Mutating a minibinder against a DUF4157 domain-containing protein

The surface that this binder covers on its target, a DUF4157 domain-containing protein from unclassified Chloroflexota, joins a loop of proline and glycines flanked by arginines, an alanine-rich helical stretch dotted with aspartates, and the end of the C-terminal helix. All structures and outcomes here are computed, and none has been checked by experiment.

Target sequence: MRVIRYCGRERLPGGERIWRRLALRAGFAGTLCVFGYGVGGRPGGEQRKAERTGELGGIGLADYEPGLIRVWLPCACQAADLDPDQLAAEGSDPLSSFAHELGHHVQHRRRGAYWNEAVAERYGRLLLRELS

The starting minibinder has 67 residues: SDGEVTVTFKEMVRRMRRVFPDATADEVREVLKKHEIADDPAEGDEINVLDMIVAKVLLRLVRAKQQ

This is the structural model for those sequences.
């Protein structure tokens, strides 16, 4: 997996190694682009979702195309004001969001289509379980 | 400094105990070490808040396996 940092300073939460391990397990050899909060633009639907959940739900936005995953990281100050239990339970943290997009990749490899959100989430949760 | 927010390791353990009341500092250290997030932090050592959130996801996964 190639990692491109939009500003060159973006740091993957938990360290790059755990993200590369997830990608390896998913068989994702494409590109991960990492953006800081409010940088690099967001997909229109994802931007509206973040706006509706503004205080909490903007953390861990991501999207998938074949060969490309994009992740938008929150600023650390937003994360400091959040309830960690709620974020972890909702799967809204950046690592869980990345696992979901890898779930689209696994879906694509196994089924040829990749756009089913429920299937992507199921594969993403299986990938996360392999970390423990 | 600017844009980086941390908690002490002691505070991180206190936050983990809100969900896992019996979690120990050593259990949290083990998760952090296994994933190369931090190496044996002292109580006053600072942890990035986003790293703490990831560590909490990882602790939950470990606990789910221990049924």
């Amino acid at each position: 997996m190639r990692v491109i940092r939009y500003c060159g300073r973006e740091r993957l939460p938990g360290g790059e190694r755990i993200w590369r391990r997830l990608a390896l397990r998913a068989g994702f050899a494409g590109t991960l682009c990492v953006f800081g909060y409010g940088v690099g633009g967001r997909p229109g639907g994802e931007q509206r979702k973040a706006e509706r959940t503004g205080e909490l739900g903007g953390i861990g936005l991501a999207d998938y195309e074949p060969g490309l995953i994009r992740v938008w990281l929150p600023c650390a100050c937003q994360a400091a004001d959040l309830d960690p239990d709620q974020l972890a339970a909702e799967g809204s943290d950046p690592l869980s969001s990345f696992a979901h997009e890898l779930g689209h990749h696994v879906q694509h490899r196994r089924r040829g289509a990749y756009w089913n959100e429920a299937v992507a989430e199921r594969y993403g949760r299986l990938l996360l379980r392999e970390l423990s | 400094s600017d844009g980086e927010v941390t908690v002490t390791f002691k505070e991180m353990v206190r936050r983990m105990r809100r969900v896992f009341p019996d979690a120990t500092a050593d259990e949290v250290r083990e998760v952090l070490k296994k994933h190369e997030i931090a190496d044996d932090p002292a109580e006053g050592d600072e942890i990035n808040v986003l790293d703490m959130i990831v560590a909490k996801v990882l602790l939950r996964l470990v606990r789910a396996k221990q049924q």

The binder's third helix lies across this surface, reaching target P13 and G14 in the loop, A79 to A88 in the alanine-rich stretch, and L128 and L131 near the C-terminus. Each mutant is made from, and compared with, the working design, meaning the best so far.

What does E36K, a charge reversal in the loop after the binder's second helix, do? Predicted binding stays about the same, and the mutation is not kept. A salt bridge to target R17 gives way to two neighboring positive charges, which suggests that the bridge contributes little.

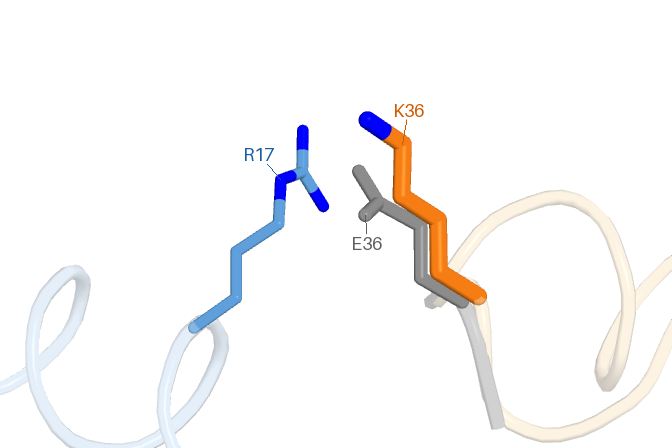
E36K beside target R17, with the old side chain gray, the new one orange and target residues blue. Here and below, any dashes link polar atoms that lie close in one sampled model; the text follows the consensus of the predictions, so the two can differ.

How does a large aromatic residue fare there, in E36W? The predicted effect is neutral, so the starting design stays. Tryptophan rests against target R17 in place of the salt bridge, and binder H35 gains a hydrogen bond to the backbone of target L131. Position 36 seems to accept very different side chains.

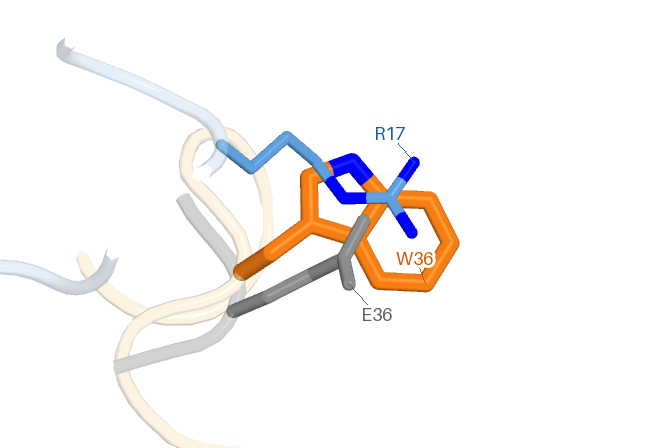
E36W with target R17.

What if E36Y in that loop is paired with D51Y in the third helix? This mutant underperforms badly in silico and cannot be placed reliably on the target. In the working design, D51 forms a salt bridge with target R11 and a hydrogen bond to the backbone of target G14. Since position 36 tolerates tryptophan, the likelier culprit is the bulky, uncharged ring at 51, though it is not tested alone.

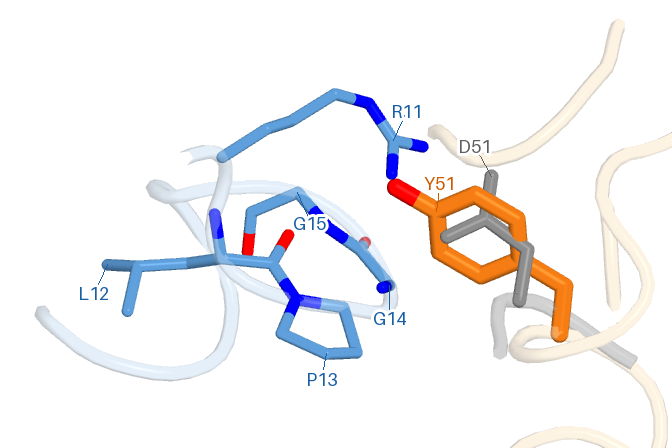
D51Y, laid onto the earlier design's pose, with target R11 to G15.

What follows from I37G in the same loop together with V49T in the third helix? The pair is expected to reduce affinity sharply, and no dependable binding arrangement emerges. Binder I37 ordinarily covers target G14, while binder V49 meets target A79. Glycine removes a side chain and threonine brings a hydroxyl to a nonpolar contact, so either could be responsible.

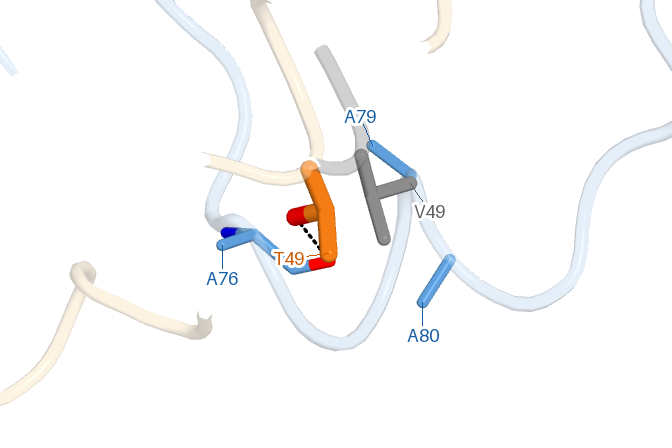
V49T with target A76, A79 and A80.

How do E4L, in the N-terminal loop, and L61F, in the third helix, affect the design? Predicted affinity is essentially unchanged, and neither is kept. L4 settles against target A76, which the glutamate only grazed, and F61 adds target R125 to that position's contacts with L128 and R129. Elsewhere, binder R15 gains a salt bridge to target D85 as binder K56 loses one, so gains and losses may cancel.

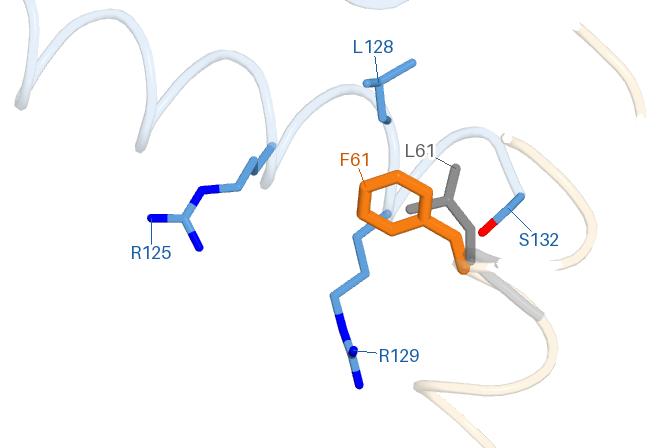
L61F with target R125, L128, R129 and S132, the old binder laid onto the new pose.

What happens with K56L, midway along the third helix? It is predicted to improve binding, and this mutant becomes the working design. The lysine formed a salt bridge with target D85, whereas leucine lies against target P84 and A88. Covering these small nonpolar residues with a side chain that suits a helix appears to outweigh losing both the bridge and a hydrogen bond from binder R60 to the backbone of target A88.

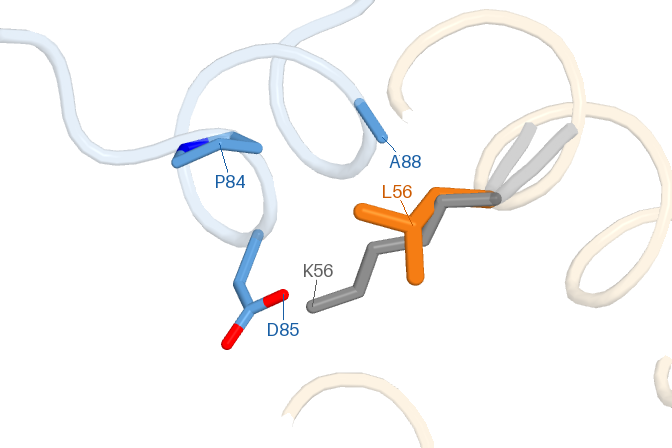
K56L with target P84, D85 and A88.

With L56 in place, what does the loop mutation E36K do? Again there is no real predicted change, and E36 stays. Lysine gives up the salt bridge but still lies along target R17 despite their like charges, supporting the idea that charge matters little here.

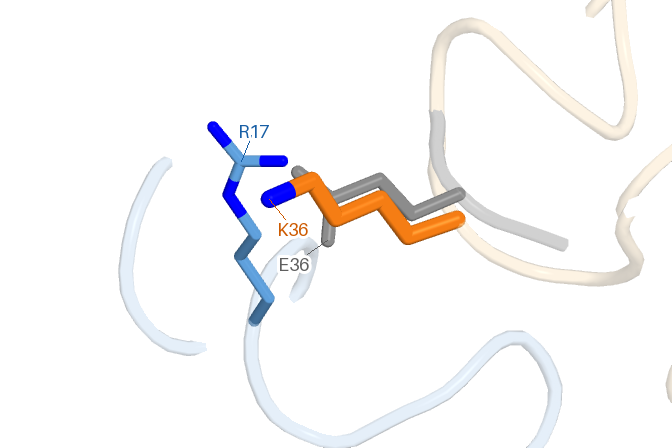
E36K next to target R17.

What about L50V, near the start of the third helix? The predicted effect is negative. Leucine spans target P13 and A79, but the shorter valine reaches only P13. Losing this link between two parts of the target is a plausible cause, and valine is also less comfortable in helices.

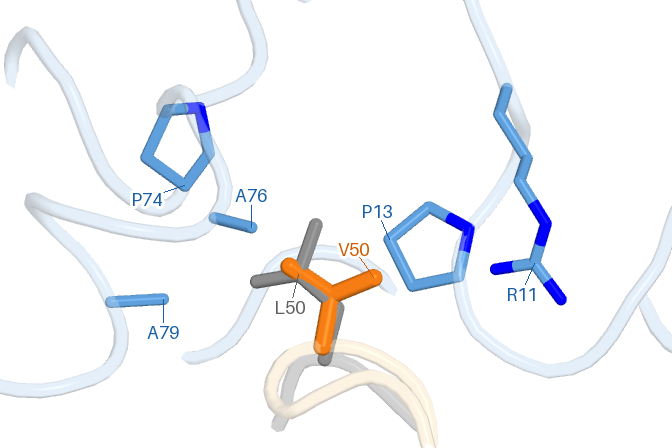
L50V with target R11, P13, P74, A76 and A79.

How does the binder respond to N48R in its second strand plus V62F in its third helix? The mutant outperforms the working design in silico, and both mutations are carried forward. R48 trades a hydrogen bond to target R11 for close packing with it, as arginines can do despite their shared charge. F62, like the valine, only brushes target S132. Binder R15 gains contact with target P84 and a hydrogen bond to the backbone of target A80, and binder L50 reaches target A76. These shifts may help, but neither mutation can be credited alone.

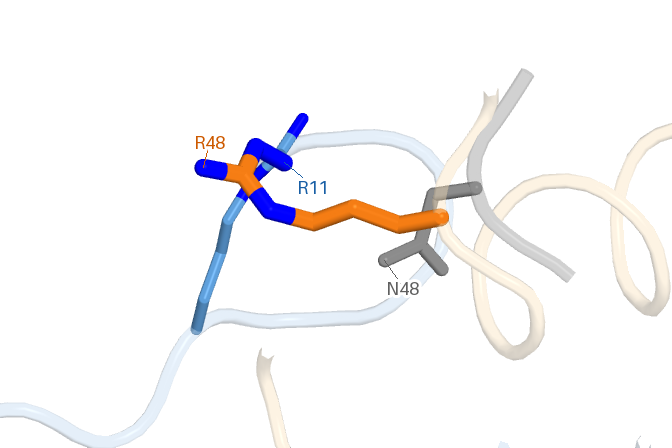
N48R with target R11.

What comes of combining R48H in the strand with D51A in the third helix? Binding is predicted to be severely impaired, and the complex no longer has a trustworthy arrangement. R48 lay against target R11, and D51 was hydrogen bonded to the backbone of target G14. Alanine's side chain cannot make such a bond, which casts suspicion on position 51 again, although histidine may contribute.

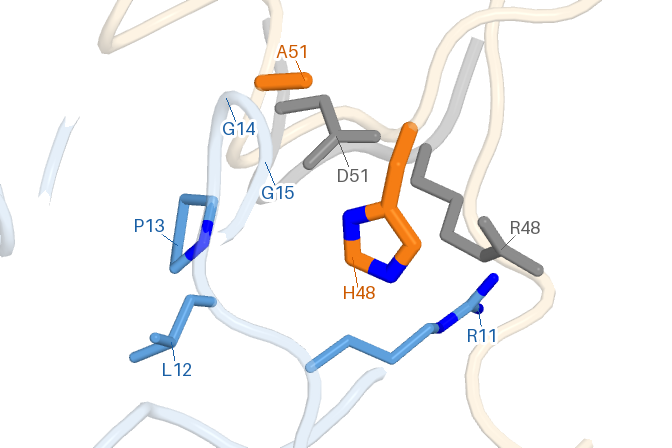
D51A and R48H with target R11 to G15.

And what of D51E, which keeps the charge, alongside H35N in the second helix? The predicted effect is strongly negative. E51 retains the bond to target G14 and touches target P13, but N35 loses the histidine's close fit with target I18 and L131. The contacts recently gained by binder R15 and L50 vanish too. The longer acid may displace the helix, or the missing histidine ring may be the greater cost.

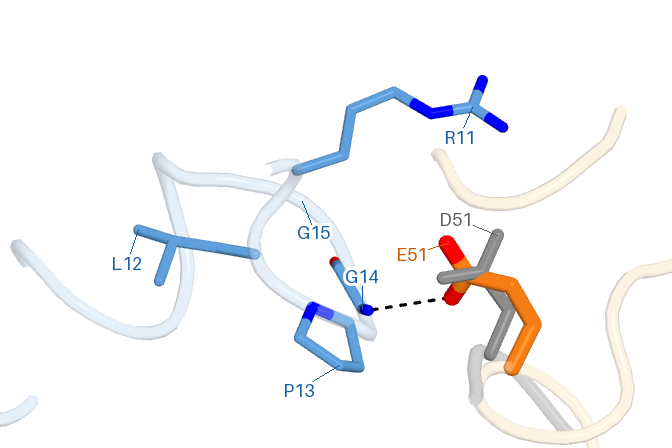
D51E with target R11 to G15.

What results from enlarging two neighbors in the third helix, with I53W and V54L? The mutant performs about equally in silico and is set aside. W53 adds target P74, S92 and P94 to its neighbors and bonds to the backbone of target L87, while L54 also reaches P94. However, binder L50 loses target P74 and binder L58 loses target L131, so the extra bulk may simply redistribute the packing.

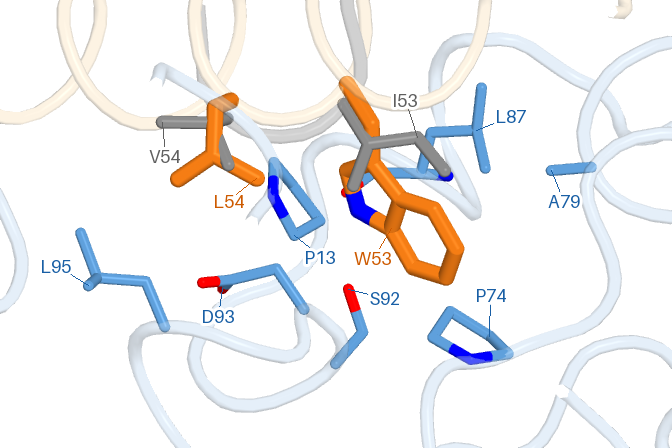
I53W and V54L with target P13, P74, A79, L87, S92, D93 and L95.

How do R18K in the first helix and L50Y in the third fare together? They are predicted to diminish binding. Y50 keeps the leucine's contacts, adds target A79 and bonds to the backbone of target P74. K18, though, loses the arginine's salt bridge to target D83, and binder I53 parts from target D93. Those losses may outweigh the gains, but the two mutations cannot be separated.

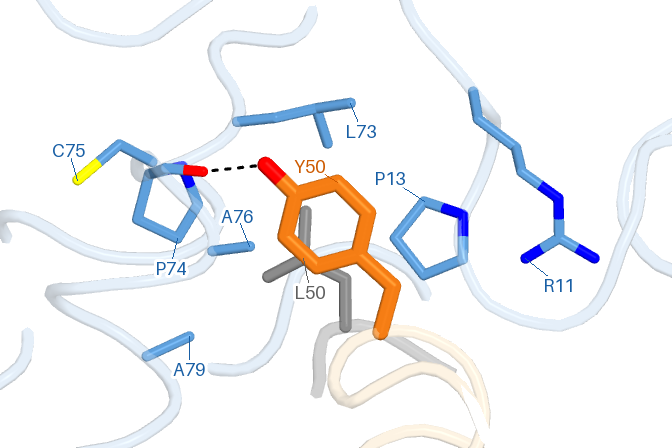
L50Y with target residues including P13, P74, A76 and A79.

What is the effect of D2L near the N-terminus with R15E in the first helix? This combination is expected to reduce affinity. Position 2 moves from glancing contacts around target C75 to lie against target E10, G36 and L73. E15 loses the arginine's hold on target A80 and P84, and binder R18 loses its bridge to target D83. Glutamate cannot donate a hydrogen bond as arginine does and may be repelled by this acidic stretch, though D2L could share the blame.

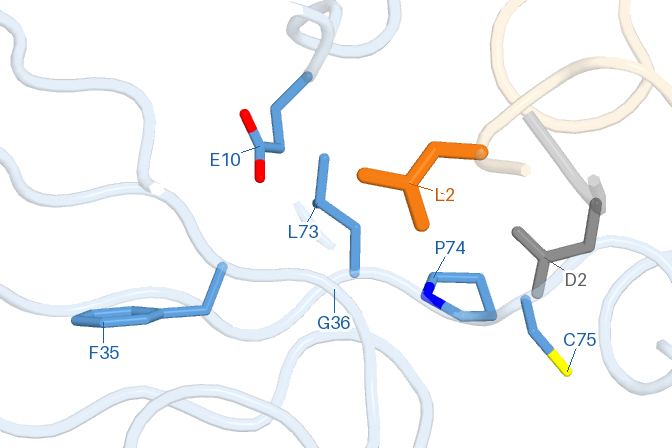
D2L with target residues including E10, G36, L73 and C75, the old binder laid onto the new pose.

What do M16F in the first helix and R63L in the third bring? They are predicted to boost binding, and both enter the working design. Neither position keeps up contact with the target before or after, so direct contacts do not explain the result. Binder R18 gains target P84, and binder V19 shifts from target D85 to A88, perhaps reflecting a small adjustment of the first helix.

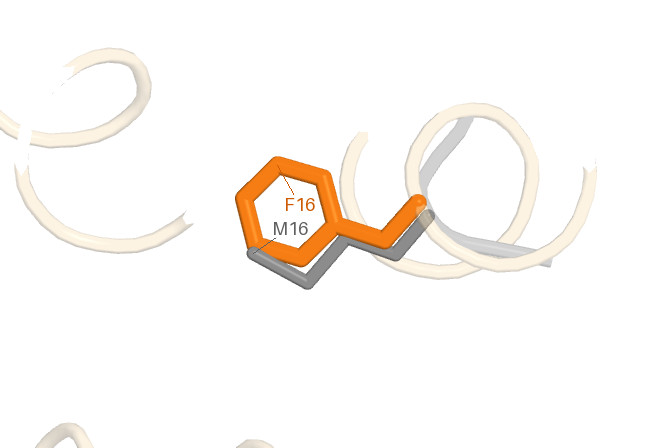
M16F, with no target residue close enough to be drawn.

Suppose F16H in the first helix is joined by R48Y in the strand: what then? Expected affinity holds about level, and the working design stands. H16 remains clear of the target, while Y48 lies against target R11 without the like charge. Binder L61 gains target R129, but binder R18 loses its salt bridge and binder L56 loses target A88. Neither F16 nor R48 seems uniquely required.

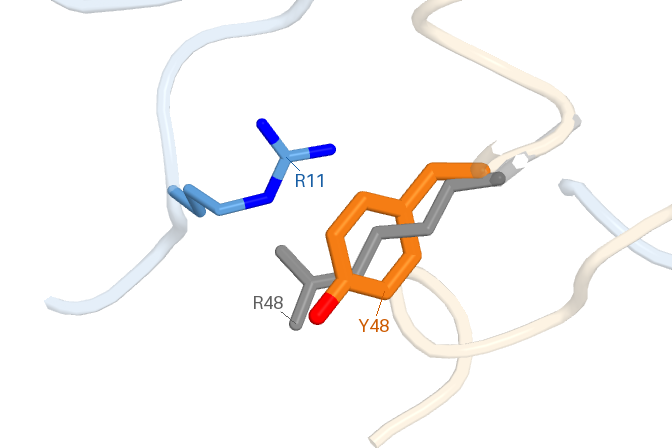
R48Y with target R11.

How does L58I, which moves a side-chain branch in the third helix, turn out? It is predicted to impair binding. Leucine meets target L131, whereas isoleucine meets target I18 instead, and binder R18 and V19 lose their contacts with target P84 and A88. Because the two side chains are the same size, shape is the probable cause.

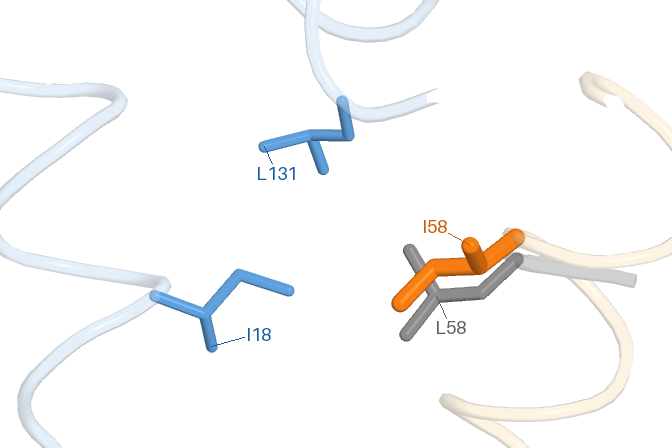
L58I with target I18 and L131.

The best design overall carries K56L, N48R, V62F, M16F and R63L. It outperforms the start by a wide margin in silico, and its interface is predicted with confidence.

Its sequence is: SDGEVTVTFKEMVRRFRRVFPDATADEVREVLKKHEIADDPAEGDEIRVLDMIVALVLLRLFLAKQQ

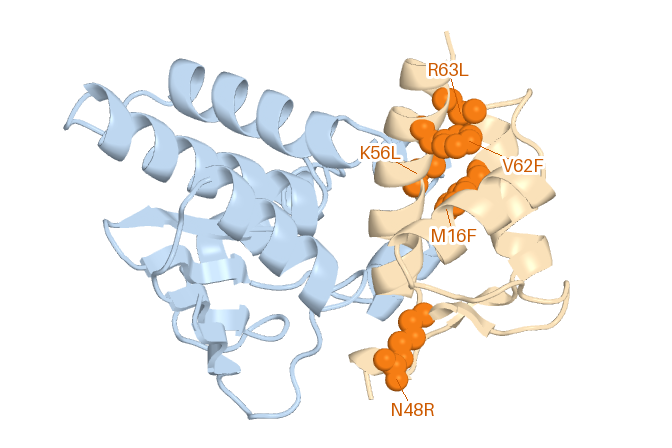
The final complex, with the target pale blue, the binder pale orange and side chains that differ from the start as orange spheres.

The predictions favor a binder whose third helix presents a mostly nonpolar face to this target. Single mutations give the clearest evidence: leucine over valine at 50 beside target P13, over lysine at 56 beside target A88, and over isoleucine at 58 against target L131. Paired mutations suggest keeping the short acid D51 for target R11 and G14, nonpolar I37 and V49, the H35 ring near target I18 and L131, and arginines at 15 and 18 for the target's A80 backbone and D83. Binder positions 36 and 48 allow more variety, and residues outside the interface can matter too. The predictions argue against replacing D51, putting an acid at 15, or adding bulk merely to make more contacts.